# An antibody Fv against the helix and strand face of an ABM domain

The target was an ABM domain-containing protein from Pseudomonadota. The site comprised a helical stretch, a short loop and the strand that follows, a surface mixing nonpolar and charged side chains.

Target sequence: MIIVLGHVDIAPSDVDDFLNDIEAINPANKAGSGCLSYAVAIANRKAARLLVAERWQDQPSLSAHLARRETGAFVGKWSDRMQGEVLKYDAANERPLMA

Starting antibody Fv: VH: QVQLQQWGAGLLKPSETLSLTCAVYGGSLSGHLWSWIRQPPGKGLEWIGEISHRGYTNYNPSLKSRVTMSVDTSKNQFSLKVSSVTAADTAVYFCARGTMILGIIGVWGKGTTVTVSS VL: QSVLTQPPSASGTPGQRVSISCSGSSSNLEKMAVWWYQQLPGTAPKLLIFSNDLRPSGVPDRFSGSKSGTSASLAISGLRSEDEADYYCAALNYDTGYLVFGTGTKVTVL

This is the structural model for those sequences.
Amino acid sequence: MIIVLGHVDIAPSDVDDFLNDIEAINPANKAGSGCLSYAVAIANRKAARLLVAERWQDQPSLSAHLARRETGAFVGKWSDRMQGEVLKYDAANERPLMA
Amino acid sequence: QVQLQQWGAGLLKPSETLSLTCAVYGGSLSGHLWSWIRQPPGKGLEWIGEISHRGYTNYNPSLKSRVTMSVDTSKNQFSLKVSSVTAADTAVYFCARGTMILGIIGVWGKGTTVTVSS
Amino acid sequence: QSVLTQPPSASGTPGQRVSISCSGSSSNLEKMAVWWYQQLPGTAPKLLIFSNDLRPSGVPDRFSGSKSGTSASLAISGLRSEDEADYYCAALNYDTGYLVFGTGTKVTVL
């Protein structure tokens, strides 16, 4: 399993457009995408910091999402208008919090 | 407008260490990936590697054993070292900026010519 | 390292259409998007195309890209003398995430 975690900082005036654009490319709405969960959430509205949390079945599923034309268009529109850090992790032994 | 200014020694002897630095103006190191690419005379482009502002690296496997990249966030700079150079390391070296997602390289330095003598 | 193969040269007269191929494999072009770079003589490369067919701001629409399977193509329509340059495809390696450049194509305007 691949976990993606991080944050994005954008202009406060851009928050709603950014969230709409990220929802339009949300892979969790597509059957067979291999996306187990996909969340982008406001952590600090004044600073316009957004948290990113994604879970992917495997690397091929993540790579297929990143290779989509719509994902590339998103990166082209936003790359110069955002800062932050987004990392991926190999994860194993998924279990309930108390197990 | 982000601009890249690069410098370093242009003439080396075999076995020396190549050392280049790239300064970033009009933007921060954070939120992007920072790359080095080289081009031998009359030949194509070869990606050397990339580094994040936190120092995470990804290197070309063919060069990985001799390459070290670093960042200096206080100076807004990133650097390349290539150890044990030979004539095959003679090239123009470019620093560049890639997008945080996909690493799309869209901003380039002007290049530094490095010649390794015999 | 020759993971992305291009013809060494291509030529045309002003106003013509020139196409440049880029041949890859299952570890790159089949699964990853292609980018294209123009390098004018004595200069750094400039991004022309990303994500197979998207143009950065300021790149004229006479430059177009396509990708199918393990192959990609850059087309230059309405060829102009200022288009005389070297052209490189590029793609990420699917397994490693490192960037690979194509072998390069010199375009000559006759």

All structures and outcomes here were computed rather than measured, so every effect on binding is a prediction. Numbering is sequential along each chain, with no antibody scheme applied. Each round altered the incumbent, the best design up to then, and was judged against it.

## CDR-H1 beside the strand

Round 1 made heavy-chain G31S in CDR-H1, where the glycine formed a hydrogen bond, backbone to backbone, with target Gly84. Predicted binding was essentially unchanged, and the starting design stayed. The serine lay against target Gln83 and also bonded to the Gly84 backbone, so a small side chain apparently fitted without adding much.

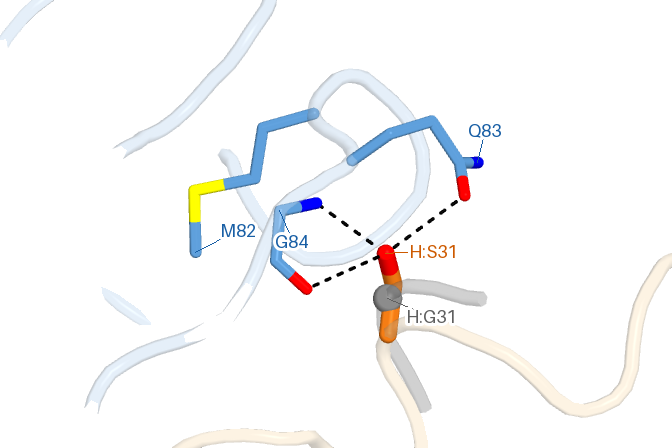
Heavy-chain G31S near target Met82, Gln83 and Gly84, with the old side chain in gray, the new one in orange and target residues in blue. Throughout, dashed lines are the polar contacts of just the one model drawn; the text goes by what most predictions agree on, which may be fewer bonds.

## The leucines facing the helical stretch

Round 2 tried heavy-chain L102P/light-chain L54M. The first leucine, in CDR-H3, rested on target Leu66 and Val75; the second, in CDR-L2, on target Arg69 and Ala73. The pair ranked far worse and was dropped. Proline made no lasting contact and methionine kept only Arg69, while heavy-chain Arg54 lost its salt bridge to target Glu85. Reduced nonpolar packing was a likely cause, though this round could not divide the blame.

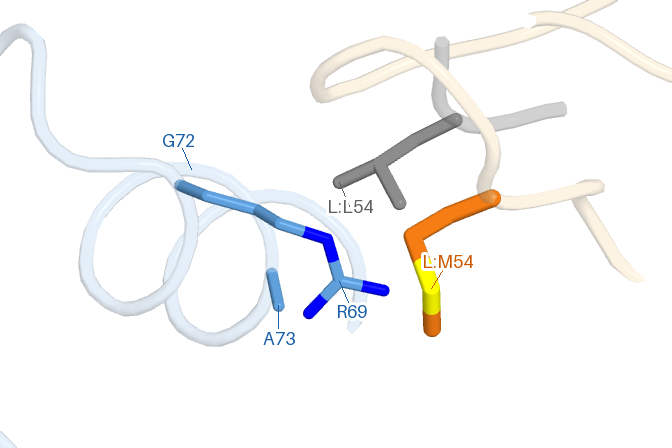
Light-chain L54M beside target Arg69, Gly72 and Ala73.

Round 3 made light-chain L54G alone, replacing the same leucine over target Arg69 and Ala73. Predicted binding was much weaker. Glycine had no stable hold on the target, and light-chain Asp53 stopped packing against Arg69, although light-chain Ser51 gained contacts nearby. The leucine probably mattered because it covered Ala73 and the hydrocarbon stem of the arginine.

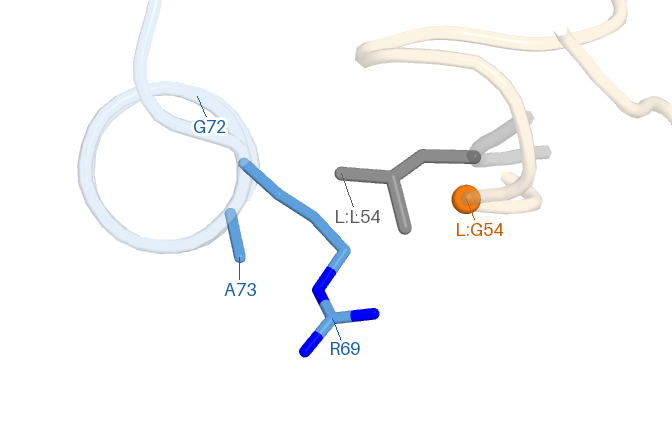
Light-chain L54G beside target Arg69, Gly72 and Ala73.

## Heavy-chain loops along the target's loop and strand

Round 4 introduced heavy-chain H32Y in CDR-H1, where histidine only grazed target Ser79 and Asp80. The change was computed to be favorable and entered the incumbent. Tyrosine hydrogen-bonded to the backbone of target Met82, plausibly because it reached farther than histidine. Its heavy-chain neighbors adjusted: Arg54, Met100 and Ile101 gained packing on target Leu87, Gln83 and Met82, respectively, while Gly31 lost its backbone bond and Thr99 its packing.

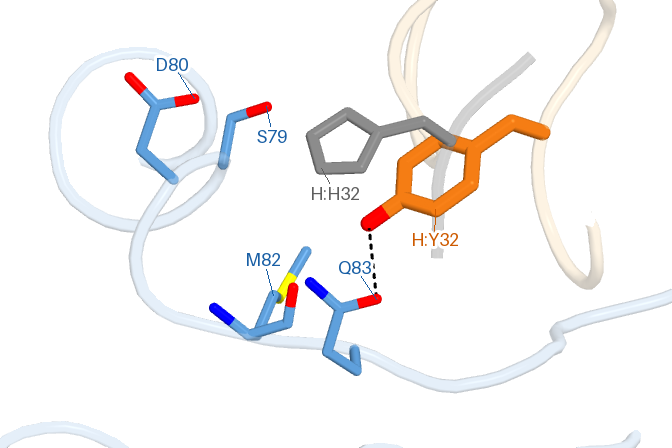
Heavy-chain H32Y with target Ser79, Asp80, Met82 and Gln83.

Round 5 combined heavy-chain G31N/M100N. Gly31 now only skimmed target Gly84 and Glu85, while Met100 in CDR-H3 lay across target Gln83 and Gly84. The variant was expected to be a much weaker binder. Asn31 bonded to the target's Met82 backbone and met Gln83, but Asn100 merely brushed target Val86. A short polar amide may have covered the strand poorly, though either change could have contributed.

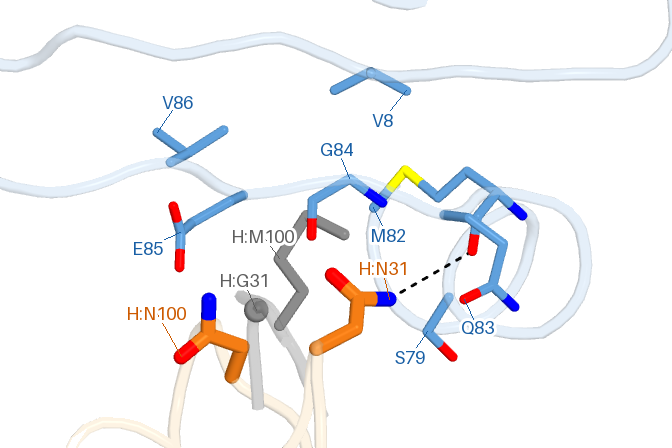
Heavy-chain G31N/M100N with target Val8, Ser79 and Met82 through Val86.

Round 6 isolated heavy-chain G31N, again replacing the glycine near target Gly84 and Glu85. It ranked worse, even though asparagine hydrogen-bonded to the target backbone at Ser79, Met82 and Gly84. Heavy-chain Met100 lost its packing on the strand, and heavy-chain Arg54 left target Leu87. The new bonds perhaps failed to repay those losses and the cost of stripping water from an amide. The steeper fall in round 5 suggested that M100N had done additional harm.

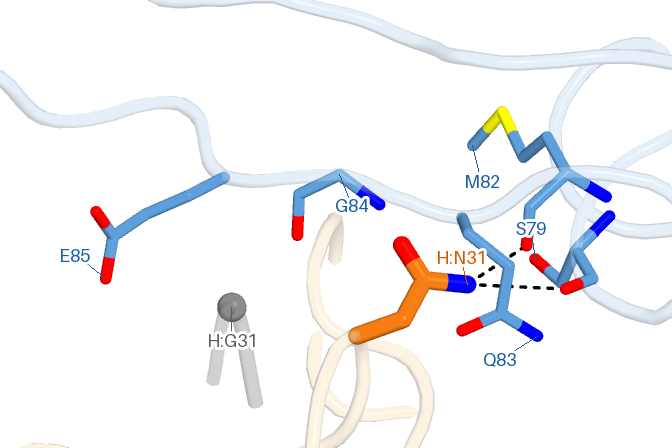
Heavy-chain G31N with target Ser79 and Met82 through Glu85.

Round 7 made heavy-chain R54L in CDR-H2. The arginine had lain against target Glu85 and Leu87, forming a salt bridge with the glutamate. Predicted binding was weaker. Leucine still touched Glu85 but could not pair with its charge, the likeliest explanation, although heavy-chain Met100 and Ile101 also lost some packing.

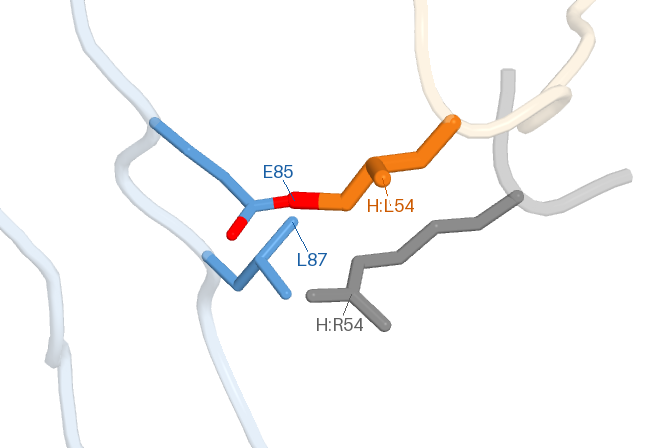
Heavy-chain R54L beside target Glu85 and Leu87.

## CDR-H1 and the light-chain flank

Round 8 paired heavy-chain G31S/light-chain K31I. The glycine lightly touched target Gly84 and Glu85, and the CDR-L1 lysine had no regular partner. This design was expected to be a stronger binder, and both changes were carried forward. Serine met target Gln83 and bonded to the Gly84 backbone, while isoleucine grazed target Ser63 and Ala67. Serine may have restored a link to the strand that was lost with H32Y, or isoleucine may have suited the helix better than a charge did. Neither was tested alone in this background.

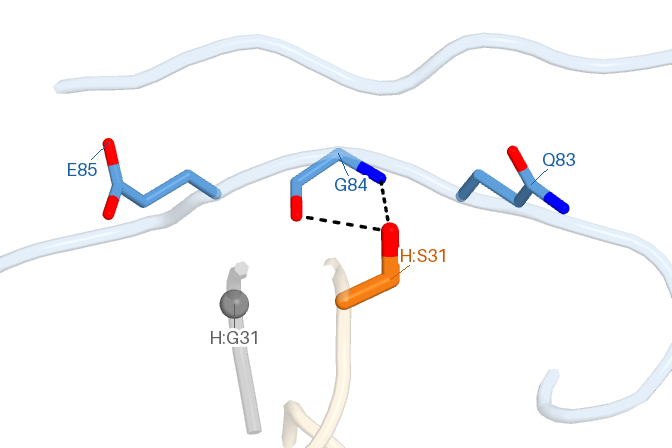
Heavy-chain G31S with target Gln83, Gly84 and Glu85.

Round 9 tried light-chain Y98L, at a CDR-L3 tyrosine with no persistent target contact. The design ranked level with the incumbent and was not adopted. Leucine also stayed clear of the target, consistent with a position that contributed little to recognition.

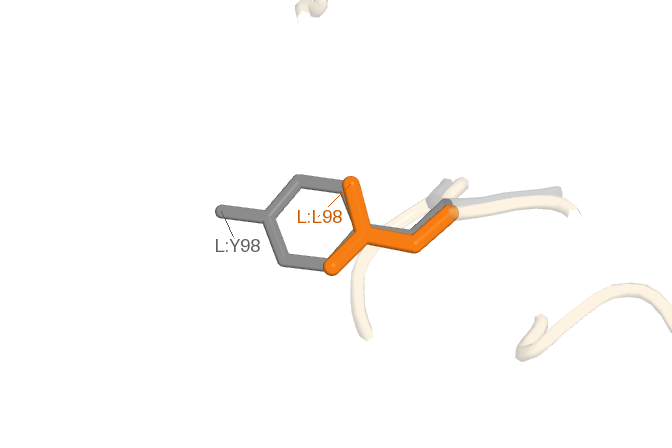
Light-chain Y98L, with no target residue near enough to be drawn.

## CDR-H3 and its neighbors

Round 10 made heavy-chain S31T/I101S. Ser31 engaged target Gln83 and Gly84, and Ile101 in CDR-H3 sat against target Val75 and Met82. The combination was computed to be strongly unfavorable. Threonine preserved the serine's contacts and added a hydrogen bond to Gln83, whereas Ser101 scarcely reached target Leu66 and Val75. The contacts pointed to lost hydrophobic bulk at position 101, but neither change was isolated.

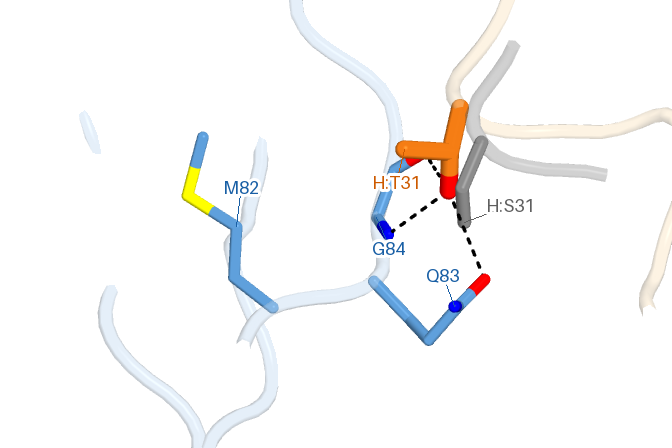
Heavy-chain S31T with target Met82, Gln83 and Gly84.

Round 11 tested heavy-chain M100K/light-chain D95Q. The methionine lay on target Gly84 and Glu85, and the CDR-L3 aspartate on target Gln59. Predicted binding hardly moved, and the incumbent stood. Both new residues made only glancing contacts, and some packing on target Gly72 and Val75 disappeared elsewhere. The contacts did not explain why these losses were tolerated.

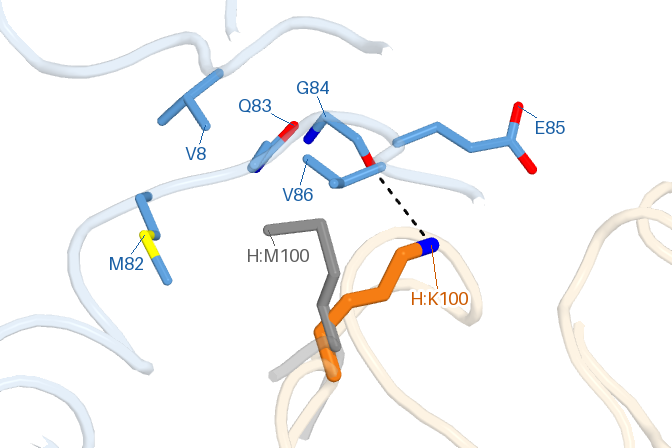
Heavy-chain M100K with target Val8 and Met82 through Val86.

Round 12 made light-chain Y94F in CDR-L3. The tyrosine covered target Ser63, Leu66 and Ala67, and its backbone bonded to target Gln59. The change was computed to be neutral and was not kept. Phenylalanine covered the same residues, with a backbone bond now to target Lys88, suggesting that the ring sufficed without its hydroxyl.

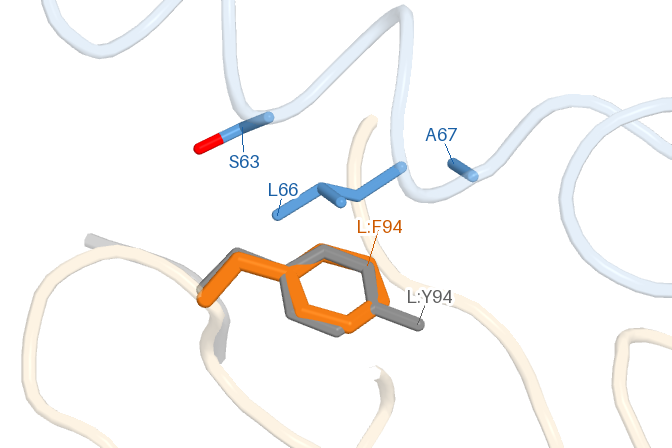
Light-chain Y94F beside target Ser63, Leu66 and Ala67.

Round 13 applied heavy-chain L102P by itself, at the leucine resting on target Leu66 and Val75. It ranked far worse. Proline again made no sustained contact, and heavy-chain Met100 slipped off target Glu85. The change probably uncovered a hydrophobic patch, and proline's constrained backbone may also have reshaped the loop. Such damage could have accounted for round 2, leaving the effect of light-chain L54M unknown.

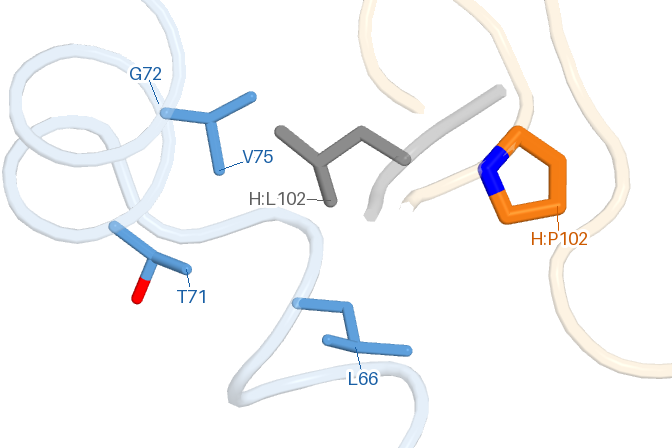
Heavy-chain L102P with target Leu66, Thr71, Gly72 and Val75.

Round 14 introduced heavy-chain S31E, where serine touched target Gln83 and bonded to the Gly84 backbone. The result was expected to be a weaker binder. Glutamate kept the Gln83 contact but lost the hydrogen bond, and it placed a negative charge in the neighborhood of target Glu85. Together with the asparagine result, this suggested a position better suited to small residues.

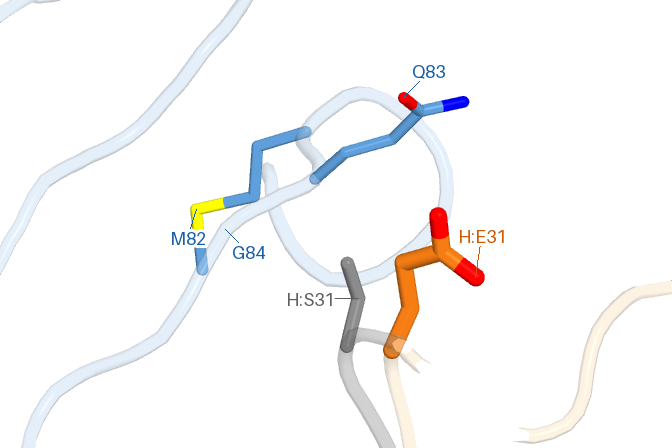
Heavy-chain S31E with target Met82, Gln83 and Gly84.

## The light chain around the helical stretch

Round 15 made light-chain F50A, at a framework phenylalanine lying over target Gly72 and Gly76. Predicted binding became far weaker. Alanine did not engage the target, and light-chain Leu54 lost its contact with target Arg69. Glycines one turn apart leave a shallow, open patch on a helix, which a broad ring could presumably cover and a methyl group could not.

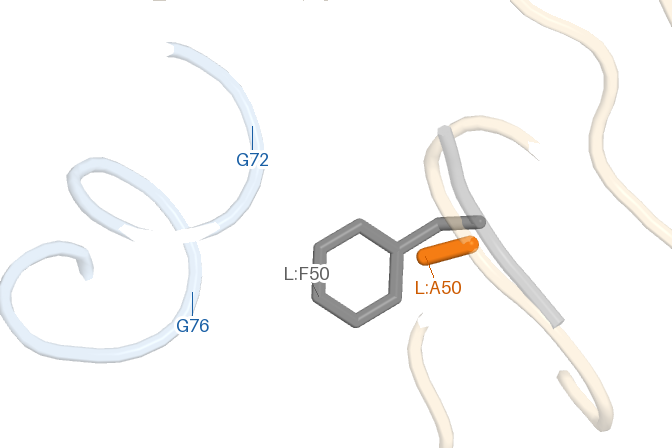
Light-chain F50A beside target Gly72 and Gly76.

Round 16 tried light-chain A33M in CDR-L1, where alanine just reached target Ala67. The variant ranked about the same, so alanine remained. Methionine made fuller contact with Ala67, but the gain may have been offset by the cost of ordering a flexible side chain.

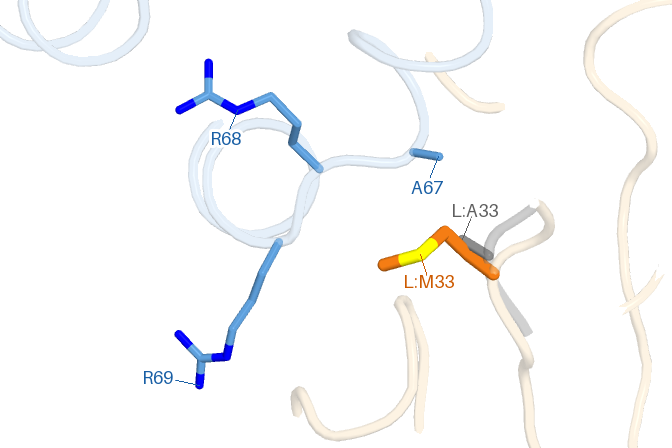
Light-chain A33M with target Ala67, Arg68 and Arg69.

## CDR-L3 and CDR-H2

Round 17 made light-chain L92K, at a CDR-L3 leucine without consistent target contact. Predicted binding was stronger, and the variant became the incumbent. Lysine had no consistent contact either, but heavy-chain Ile101 gained target Val86, and heavy-chain Met100 exchanged target Glu85 for Gln83. An indirect effect on loop placement or charge was possible, though the contacts gave no clear cause.

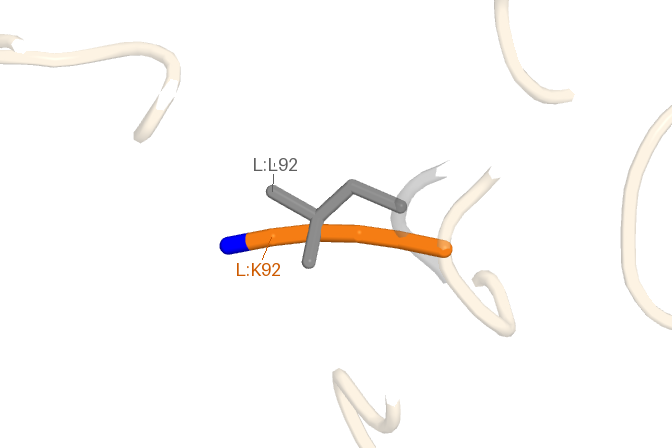
Light-chain L92K, with no target residue close enough to appear.

Round 18 tested heavy-chain R54K, at the arginine that leaned on target Glu85 and paired with its charge. Predicted binding was comparable, and arginine was retained. Lysine preserved both the packing and the salt bridge. Set beside the leucine of round 7, this implied that positive charge mattered more than arginine's particular shape.

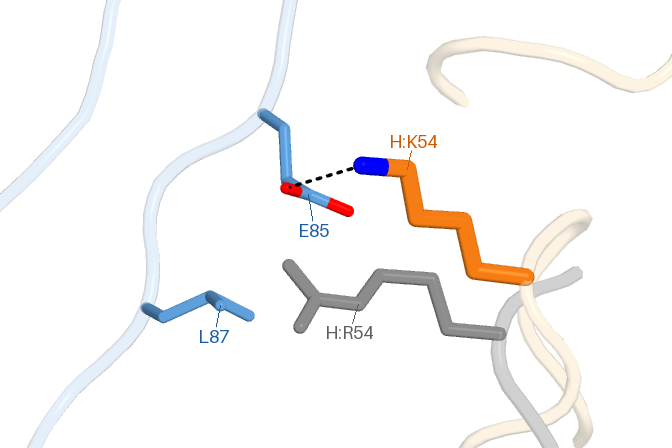
Heavy-chain R54K beside target Glu85 and Leu87.

## The interface as a whole

The best design was the incumbent from round 17, carrying heavy-chain G31S/H32Y and light-chain K31I/L92K. It ranked far better than the start, and its interface was predicted with confidence.

Final antibody Fv: VH: QVQLQQWGAGLLKPSETLSLTCAVYGGSLSSYLWSWIRQPPGKGLEWIGEISHRGYTNYNPSLKSRVTMSVDTSKNQFSLKVSSVTAADTAVYFCARGTMILGIIGVWGKGTTVTVSS VL: QSVLTQPPSASGTPGQRVSISCSGSSSNLEIMAVWWYQQLPGTAPKLLIFSNDLRPSGVPDRFSGSKSGTSASLAISGLRSEDEADYYCAAKNYDTGYLVFGTGTKVTVL

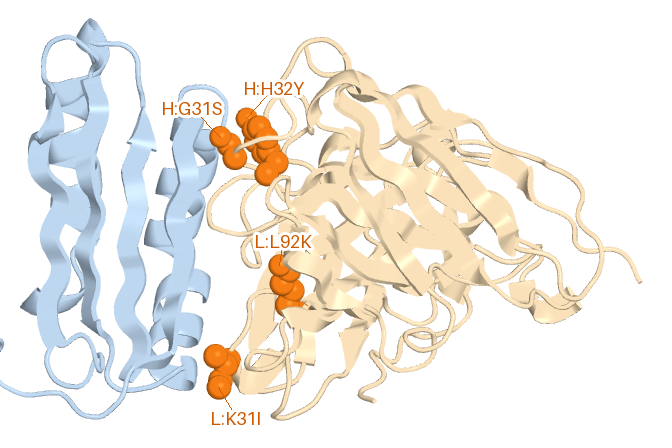
The whole final complex, with the target in pale blue, the binder in pale orange and side chains that differ from the start as orange spheres.

On the helical stretch, the predictions favored substantial nonpolar side chains: light-chain Phe50 over target Gly72 and Gly76, light-chain Leu54 against target Arg69 and Ala73, and heavy-chain Leu102 on target Leu66 and Val75. Heavy-chain Ile101 probably belonged with them, although it was changed only in a pair. Either tyrosine or phenylalanine served at light-chain position 94.

Along the loop and strand, they favored well-placed polar groups on the heavy chain: tyrosine at 32, a small residue such as serine at 31 beside the target's Gly84 backbone, and arginine or lysine at 54 opposite target Glu85. The salt bridge from heavy-chain Arg97 to target Asp80 was present at both start and finish but was never probed. On the light chain, lysine was preferred to leucine at 92 without direct contact, and isoleucine at 31 was supported only jointly with heavy-chain Ser31.

The predictions argued against stripping down the nonpolar side chains on the helix, putting proline at heavy-chain 102, removing the charge at heavy-chain 54, or placing asparagine or glutamate at heavy-chain 31. They also cautioned against accepting extra hydrogen bonds at the expense of neighboring packing.